The surface this binder covered in the models belongs to an SRPBCC family protein from Bacteroidota. It spans helices, strands and loops, with many aliphatic and aromatic side chains and a scattering of lysines and other polar residues.

Here is the target: MTTYESDIKTIRCSAEKAYSLFADLNNISKIKDKIPADKVQSLEFDTDSCSVAIDPLGKITFVVENREPFETIKFGAKESPVAFNLWIQFKEMAENDTRMKLTIKAELPMMIKAMFGSKIQDFLNSMAETIIISLNNNSL

And here is the 66-residue starting minibinder: NDEEEESEETKEKLKIIAKQFDDIMDIFKEARKKIMKKGDGDDDDDKEYKVILLLLLFMAILSVLP

Predicted structure:
């Protein structure tokens, strides 16, 4: 089991607002028409899951496995050849002053870990930074 | 030399995986640029929900790993 953690980021909104963005996968409906139709063959989602068929990768199913309201959302992938989970964690420190951290735990074969580990870490940090910029942009 | 051929086959599979990973990473970087673009006139709600697209791309990247 290999663990990757993002830097802890500061969001200038409530933990409730940040949590609600990721806790209900029906929120994908807000961007559904902006997903490239030439790359996405199908898209199905509900509160707990999203299934997407992408050429040539096939079908990928993303699920919410656990919720701790306003604090934690745990994501997993259905039928993935690699066992992994992603957590988004929030802690409200004050009004509109929230800390966020992303965590990945994955069972990576040693050769995959050696080849891709630093790229996974960089990607996780880049995603965390993008999230806070998007959320803080609304709070300015 | 089955061991040598087996090692060469494994090396080739890892090259294919690395290329797939880099290709998807490039798509992620382009999507990230669009989200971080200032003054594009998009609805604030749209910008927030575009980060879900990044999460989908991240899960796709992990799913191509064997």
């Amino acid at each position: 089991m290999t663990t990757y953690e993002s830097d802890i980021k500061t969001i200038r909104c409530s933990a409730e607002k940040a949590y609600s963005l990721f806790a209900d996968l029906n929120n994908i409906s807000k961007i559904k028409d902006k997903i490239p139709a030439d790359k996405v063959q199908s898209l199905e989602f509900d509160t707990d899951s999203c299934s997407v068929a992408i050429d040539p990768l096939g079908k990928i199913t993303f699920v919410v496995e656990n919720r701790e309201p306003f604090e934690t959302i745990k994501f997993g992938a259905k039928e993935s050849p690699v066992a992994f989970n992603l957590w988004i964690q929030f802690k409200e420190m004050a009004e509109n002053d929230t800390r966020m951290k992303l965590t990945i735990k994955a069972e990576l074969p040693m050769m995959i870990k050696a080849m891709f580990g630093s790229k996974i870490q960089d990607f996780l940090n880049s995603m965390a930074e993008t999230i806070i910029i998007s959320l803080n942009n609304n709070s300015l | 030399n089955d061991e040598e051929e087996e090692s060469e086959e494994t090396k080739e599979k890892l090259k294919i995986i690395a290329k797939q990973f880099d290709d998807i990473m490039d798509i992620f970087k382009e999507a990230r640029k669009k989200i971080m673009k200032k003054g594009d006139g998009d609805d604030d709600d749209d910008k927030e929900y575009k980060v879900i697209l990044l999460l989908l791309l991240f899960m796709a990247i992990l799913s191509v790993l064997p």

Every structure and outcome you'll meet was computed, so each statement about binding is a prediction, with no measurement behind it. A script made replacements in the best binder so far, which I'll call the reference, and only improvements were carried forward. The starting design had no reliable placement on the target.

## Design 1

Checked in silico, D44T+Y49Q looked like a downgrade. It removed a charge from the binder's loop and an aromatic ring from its second helix, but neither version docked convincingly, so contacts can't tell us why.

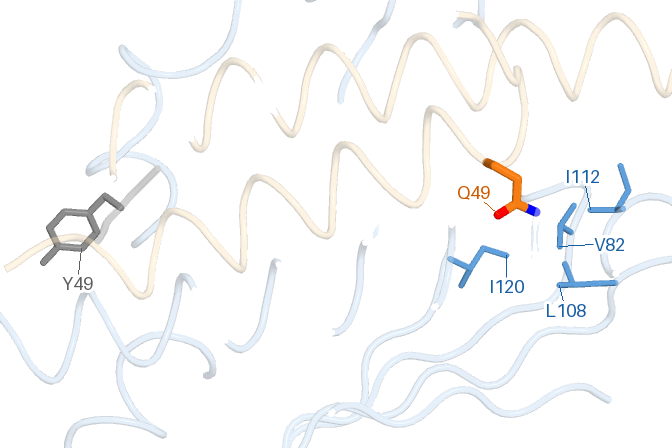
Y49Q near target Val82, Leu108, Ile112 and Ile120, with the old binder overlaid on the new pose (old side chain gray, new orange, target blue). In every panel, a dashed line is a polar contact in that particular model; the discussion ignores those that don't recur across predictions.

## Design 2

When M36H+L53W+F58R+S63R was modeled, the complex was destabilized. Placement stayed uncertain. The arginines may have suited a greasy surface poorly, though no replacement was tested alone.

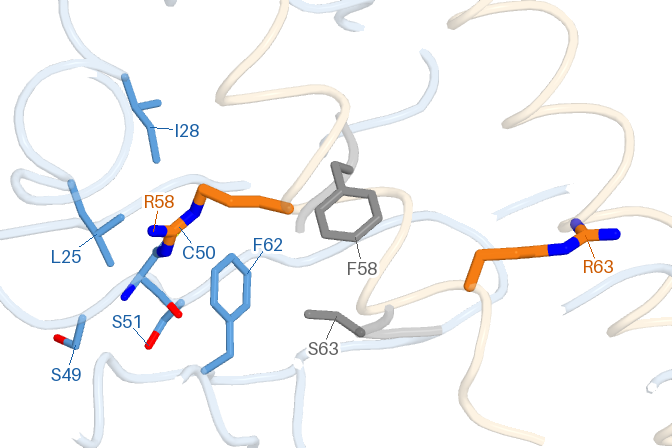
F58R and S63R near target Leu25, Ile28, Cys50 and Phe62, with the old binder overlaid on the new pose.

## Design 3

The L62A variant's predicted binding underperformed the reference. Alanine offered less hydrophobic surface on the second helix, but there was no trustworthy pose to interpret.

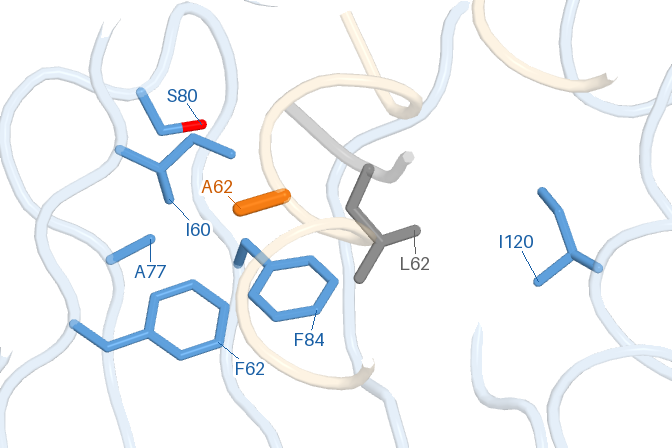
L62A among target Ile60, Phe62, Phe84 and Ile120.

## Design 4

Applied to the reference, L62V disfavored modeled binding. The pose was again unresolved, but both results hinted that this position preferred a longer side chain.

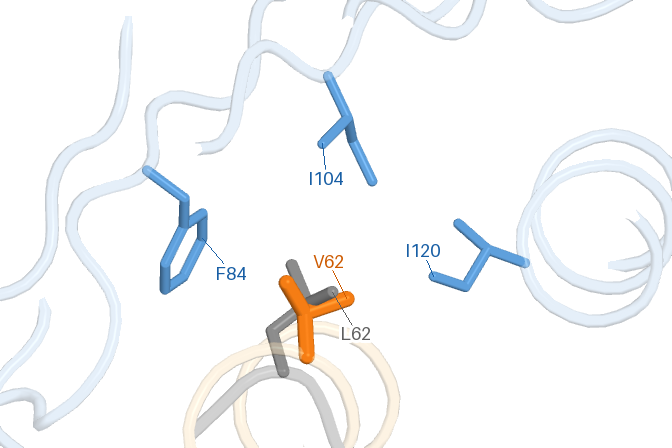
L62V beside target Phe84, Ile104 and Ile120.

## Design 5

Following A18S+L53I, the complex was predicted to be more stable, and this became the reference. Now we had a credible pose: Ser18, on the first helix, lay against target Phe116, and Ile53, on the second, made a hydrophobic contact with target Ile31. Either replacement, or both, could have been responsible.

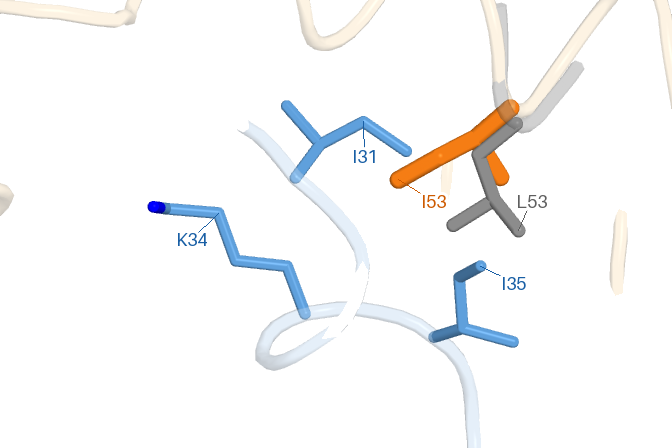
L53I beside target Ile31, Lys34 and Ile35.

## Design 6

The I35V variant was expected to bind far less strongly. Ile35, on the first helix, had rested against target Thr130. Valine is just one carbon smaller, yet the pose became uncertain, suggesting that the extra reach mattered.

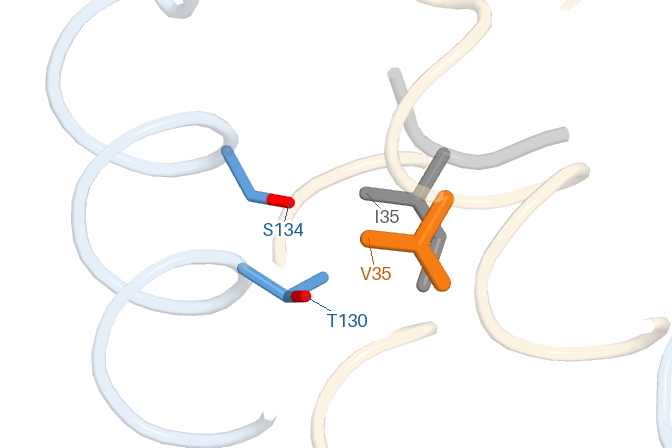
I35V near target Thr130 and Ser134.

## Design 7

In silico, M59S+S63K looked like a major downgrade. On the second helix, Met59 had nestled among target strand residues Phe62, Phe75, Gly76, Phe84 and Leu86, while Ser63 touched target Ile60. Reliable docking vanished, plausibly because serine left that pocket empty, lysine brought charge to a nonpolar patch, or both.

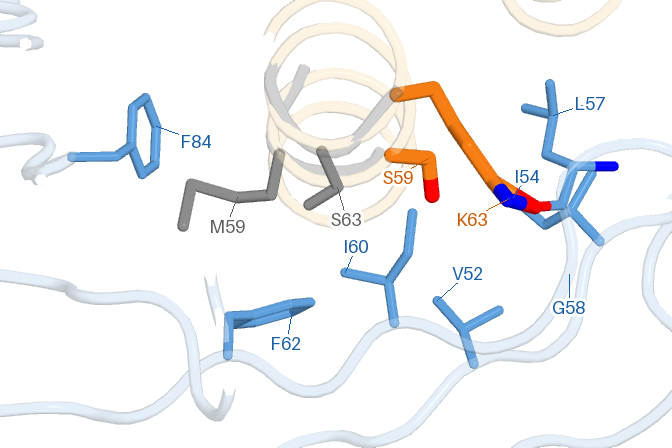
M59S+S63K among target Val52, Ile60, Phe62 and Phe84.

## Design 8

Modeling D44P destabilized the complex. The binder's Asp44 had no persistent target partner, so contacts didn't explain the loss of a clear pose. Proline may have restricted the loop's backbone.

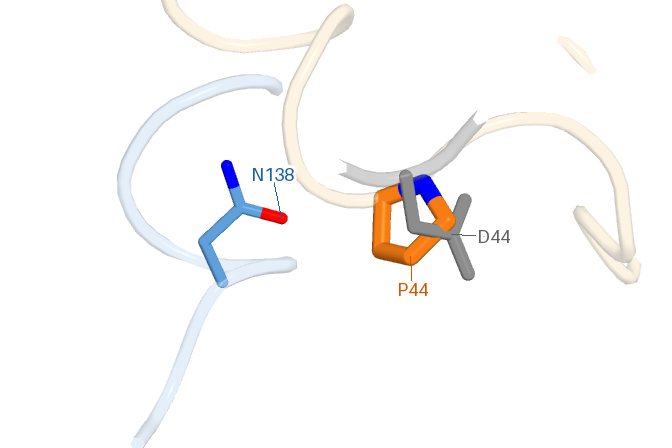
D44P near target Asn138.

## Design 9

In computed binding, R32K+Y49E fell far short of the reference. Binder Arg32 had formed a salt bridge with target Glu129 and a hydrogen bond to Thr130. Binder Tyr49 had leaned on target Leu21, Asn27 and Lys30. With both helices altered, no dependable placement remained.

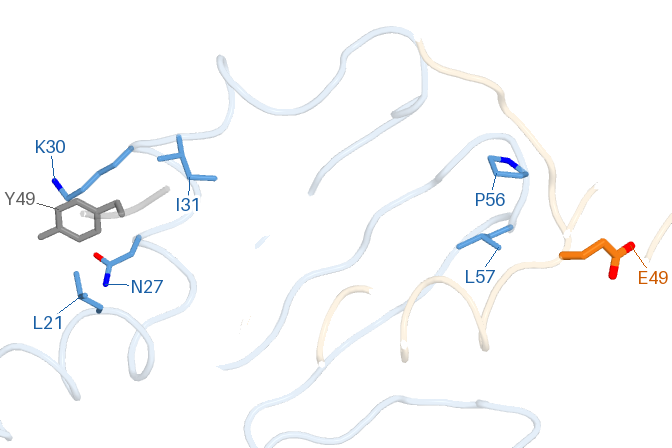
Y49E near target Leu21, Asn27 and Lys30, with the variant overlaid on the earlier pose.

## Design 10

Applied to the reference, V64A was about neutral for predicted binding and wasn't kept. At the end of the second helix, alanine still reached target Leu57, as valine had. Elsewhere, gains such as binder Phe21 meeting target Phe123 may have offset losses, including the salt bridge to target Glu129.

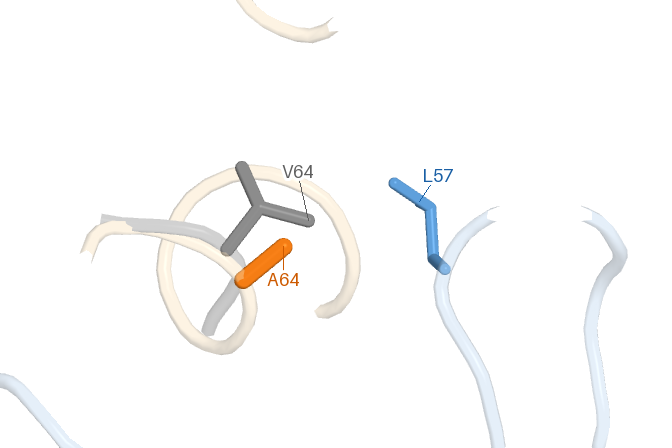
V64A beside target Leu57.

## Design 11

Following R32K alone, the modeled complex was less stable. The charge was preserved, yet the pose became doubtful. Arginine's longer reach and broad guanidinium group probably served target Glu129 and Thr130 better than lysine's amine could.

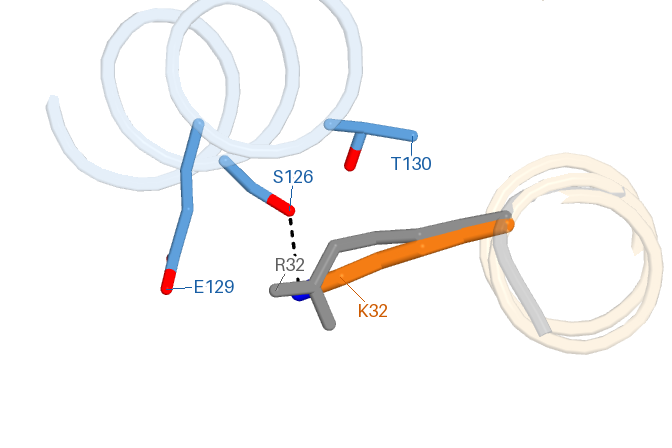
R32K near target Ser126, Glu129 and Thr130.

## Design 12

The L56I variant was predicted to bind more strongly and became the reference. Like leucine, this second-helix isoleucine touched target Ile28 and Phe62. The gains came elsewhere: binder Asp44 formed a salt bridge with target Lys34, while binder Leu55 and Ala60 reached target Phe62 and Ile60, respectively. Moving the side chain's branch point may have reseated the helix.

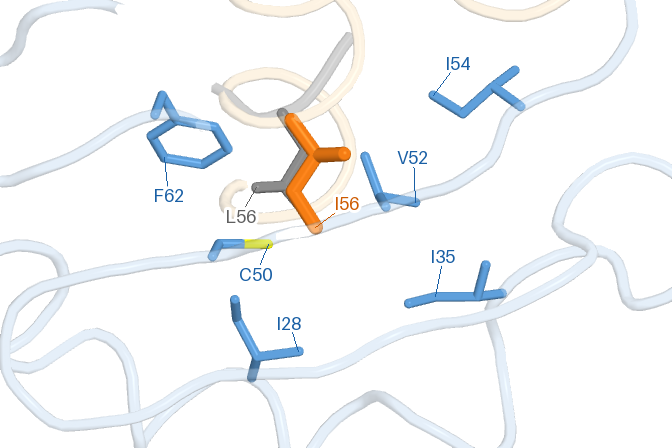
L56I among target Ile28, Cys50, Val52 and Phe62.

## Design 13

Checked computationally, Y49D+L55V looked like a steep downgrade. Binder Leu55 had contacted target Phe62, Phe75 and Met127. Valine shortened it, while aspartate replaced the ring lying against target Leu21, Asn27 and Lys30. Either loss of packing could explain why the binder no longer settled clearly.

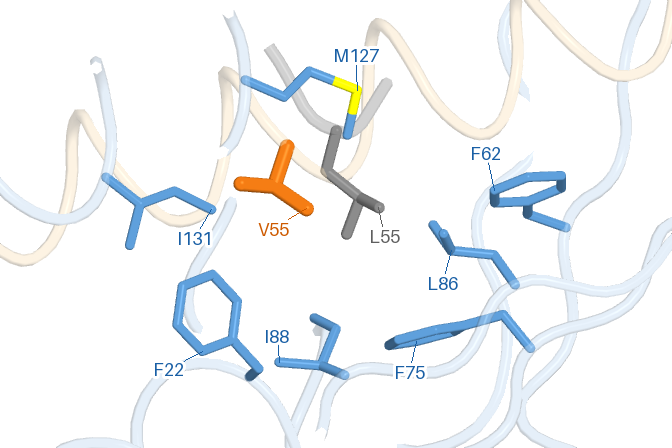
L55V among target Phe22, Phe62, Phe75 and Met127.

## Design 14

When E48V was modeled, the complex lost stability. On the second helix, Glu48 had hydrogen-bonded to target Asn138. Valine touched that residue and target Leu21, but its side chain cannot hydrogen-bond, and the salt bridge to target Lys34 also disappeared. Apparently this spot preferred a polar partner.

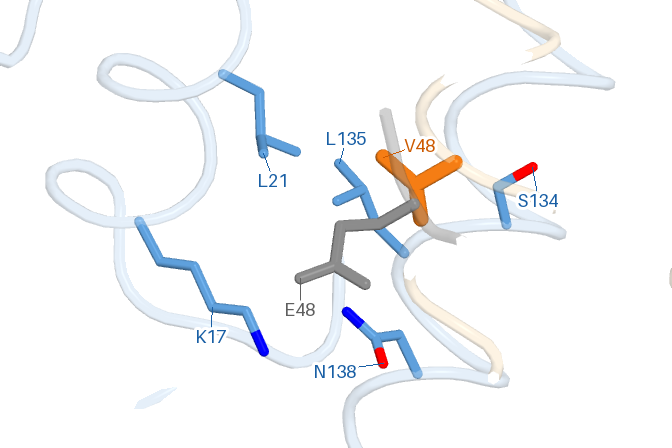
E48V near target Lys17, Leu21 and Asn138.

## Design 15

In predicted binding, D23K+M36L+K50L+L62M outperformed the reference and took its place. On the first helix, Lys23 reached target Pro56, where aspartate had lacked a steady partner, and Leu36 added target Thr130 to methionine's contact with Ile133. On the second, Leu50 gained target Ile31 and kept Lys34, perhaps relieving repulsion between lysines. Binder Met62 retained target Phe84 and Ile120 but lost Ile104.

Meanwhile, binder Glu48 traded its hydrogen bond for a salt bridge with target Lys17, and binder Arg32 lost its bridge. We can't credit any single replacement.

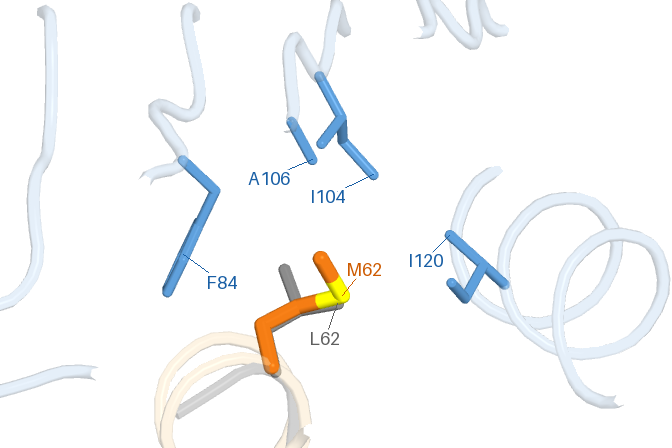
L62M among target Phe84, Ile104, Ala106 and Ile120.

## Design 16

The D44E+L55F variant was expected to bind much less strongly. Binder Asp44 had paired with target Lys34, and binder Leu55 had fitted against target Phe62 and Phe75. Both side chains grew, and placement became unreliable. The ring may have crowded its pocket, though the longer acid could also have contributed.

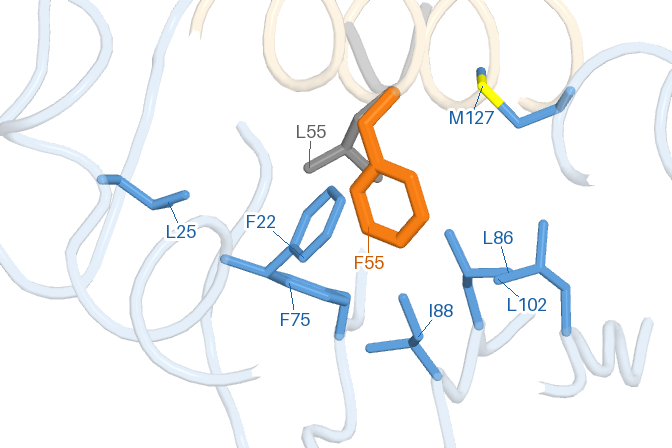
L55F among target Phe22, Phe75, Leu86 and Met127.

## Design 17

In silico, F21W looked like an upgrade, and it was carried forward. This first-helix tryptophan kept phenylalanine's target partners, Phe116, Lys119, Ile120 and Phe123, and its larger ring presumably covered them more fully. Binder Ile56 also gained target Cys50 and Val52, although binder Asp22 lost its salt bridge to target Lys119.

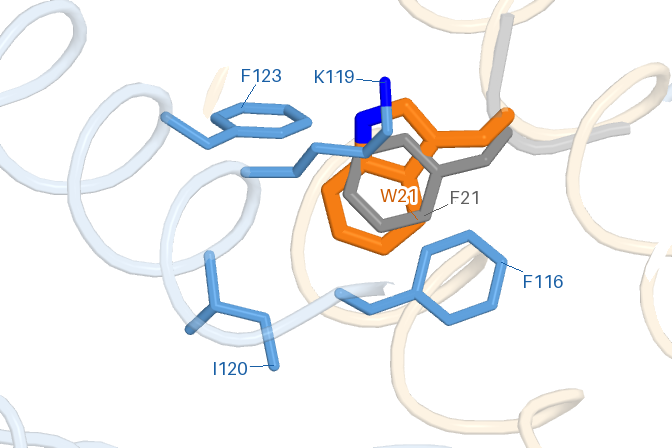
F21W against target Phe116, Lys119, Ile120 and Phe123.

## Design 18

When L36H was modeled, the complex was greatly destabilized. Leucine had sat against target Thr130 and Ile133, whereas histidine only grazed Ile133 and Asn137. Contacts from the first helix to target Lys39, Pro56 and Leu57 went too, despite gains elsewhere. A polar ring seemed a poor substitute for aliphatic packing.

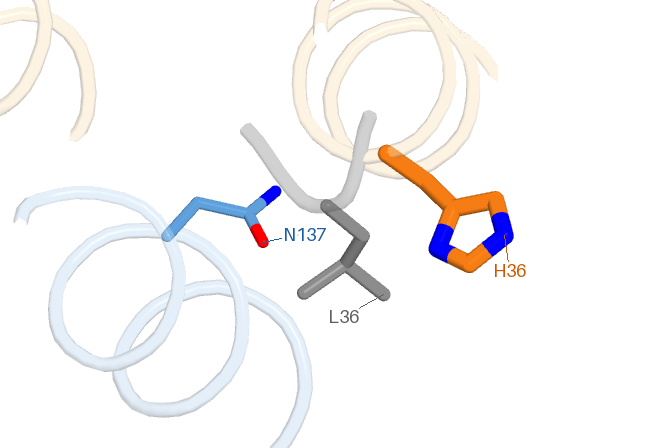
L36H near target Asn137, with the old binder overlaid on the new pose.

## What this target wants

The best binder was Design 17, carrying A18S+F21W+D23K+M36L+K50L+L53I+L56I+L62M. Its predicted binding was far better than the start's, and its interface was modeled with confidence.

Here is its sequence: NDEEEESEETKEKLKIISKQWDKIMDIFKEARKKILKKGDGDDDDDKEYLVIILLILFMAIMSVLP

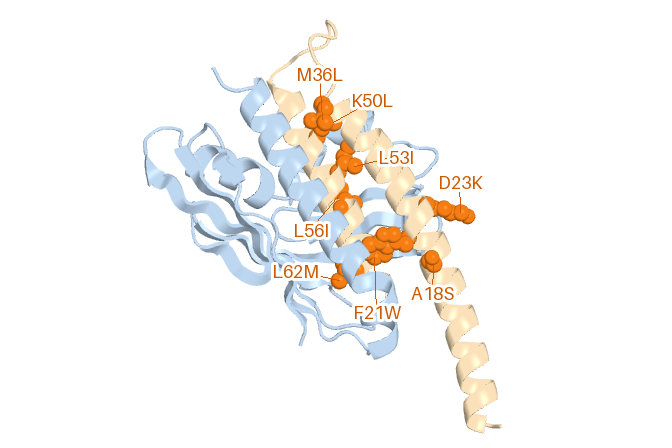
The final complex, with the target pale blue, the binder pale orange and side chains that differ from the start as orange spheres.

So what should you take away? The predictions favored a hydrophobic second helix against the target's strands and neighboring helices: leucine at binder position 55, isoleucine at 56, methionine at 59 and a long nonpolar side chain at 62. Tyr49, Leu50 and Ile53 extended that binder face, although they, like positions 55 and 59, were tested only in combinations.

On the first helix, the models favored a large aromatic at 21, facing target Phe116 and Phe123, with arginine at 32, isoleucine at 35 and leucine at 36 around target Thr130. Glutamate at binder position 48 supplied a polar partner for target Lys17 or Asn138.

They argued against proline at 44, against putting polar or charged groups into the hydrophobic contacts, and tentatively against resizing position 55. Trimming was tolerated at 64, but even conservative replacements at 32 and 35 weakened predicted binding.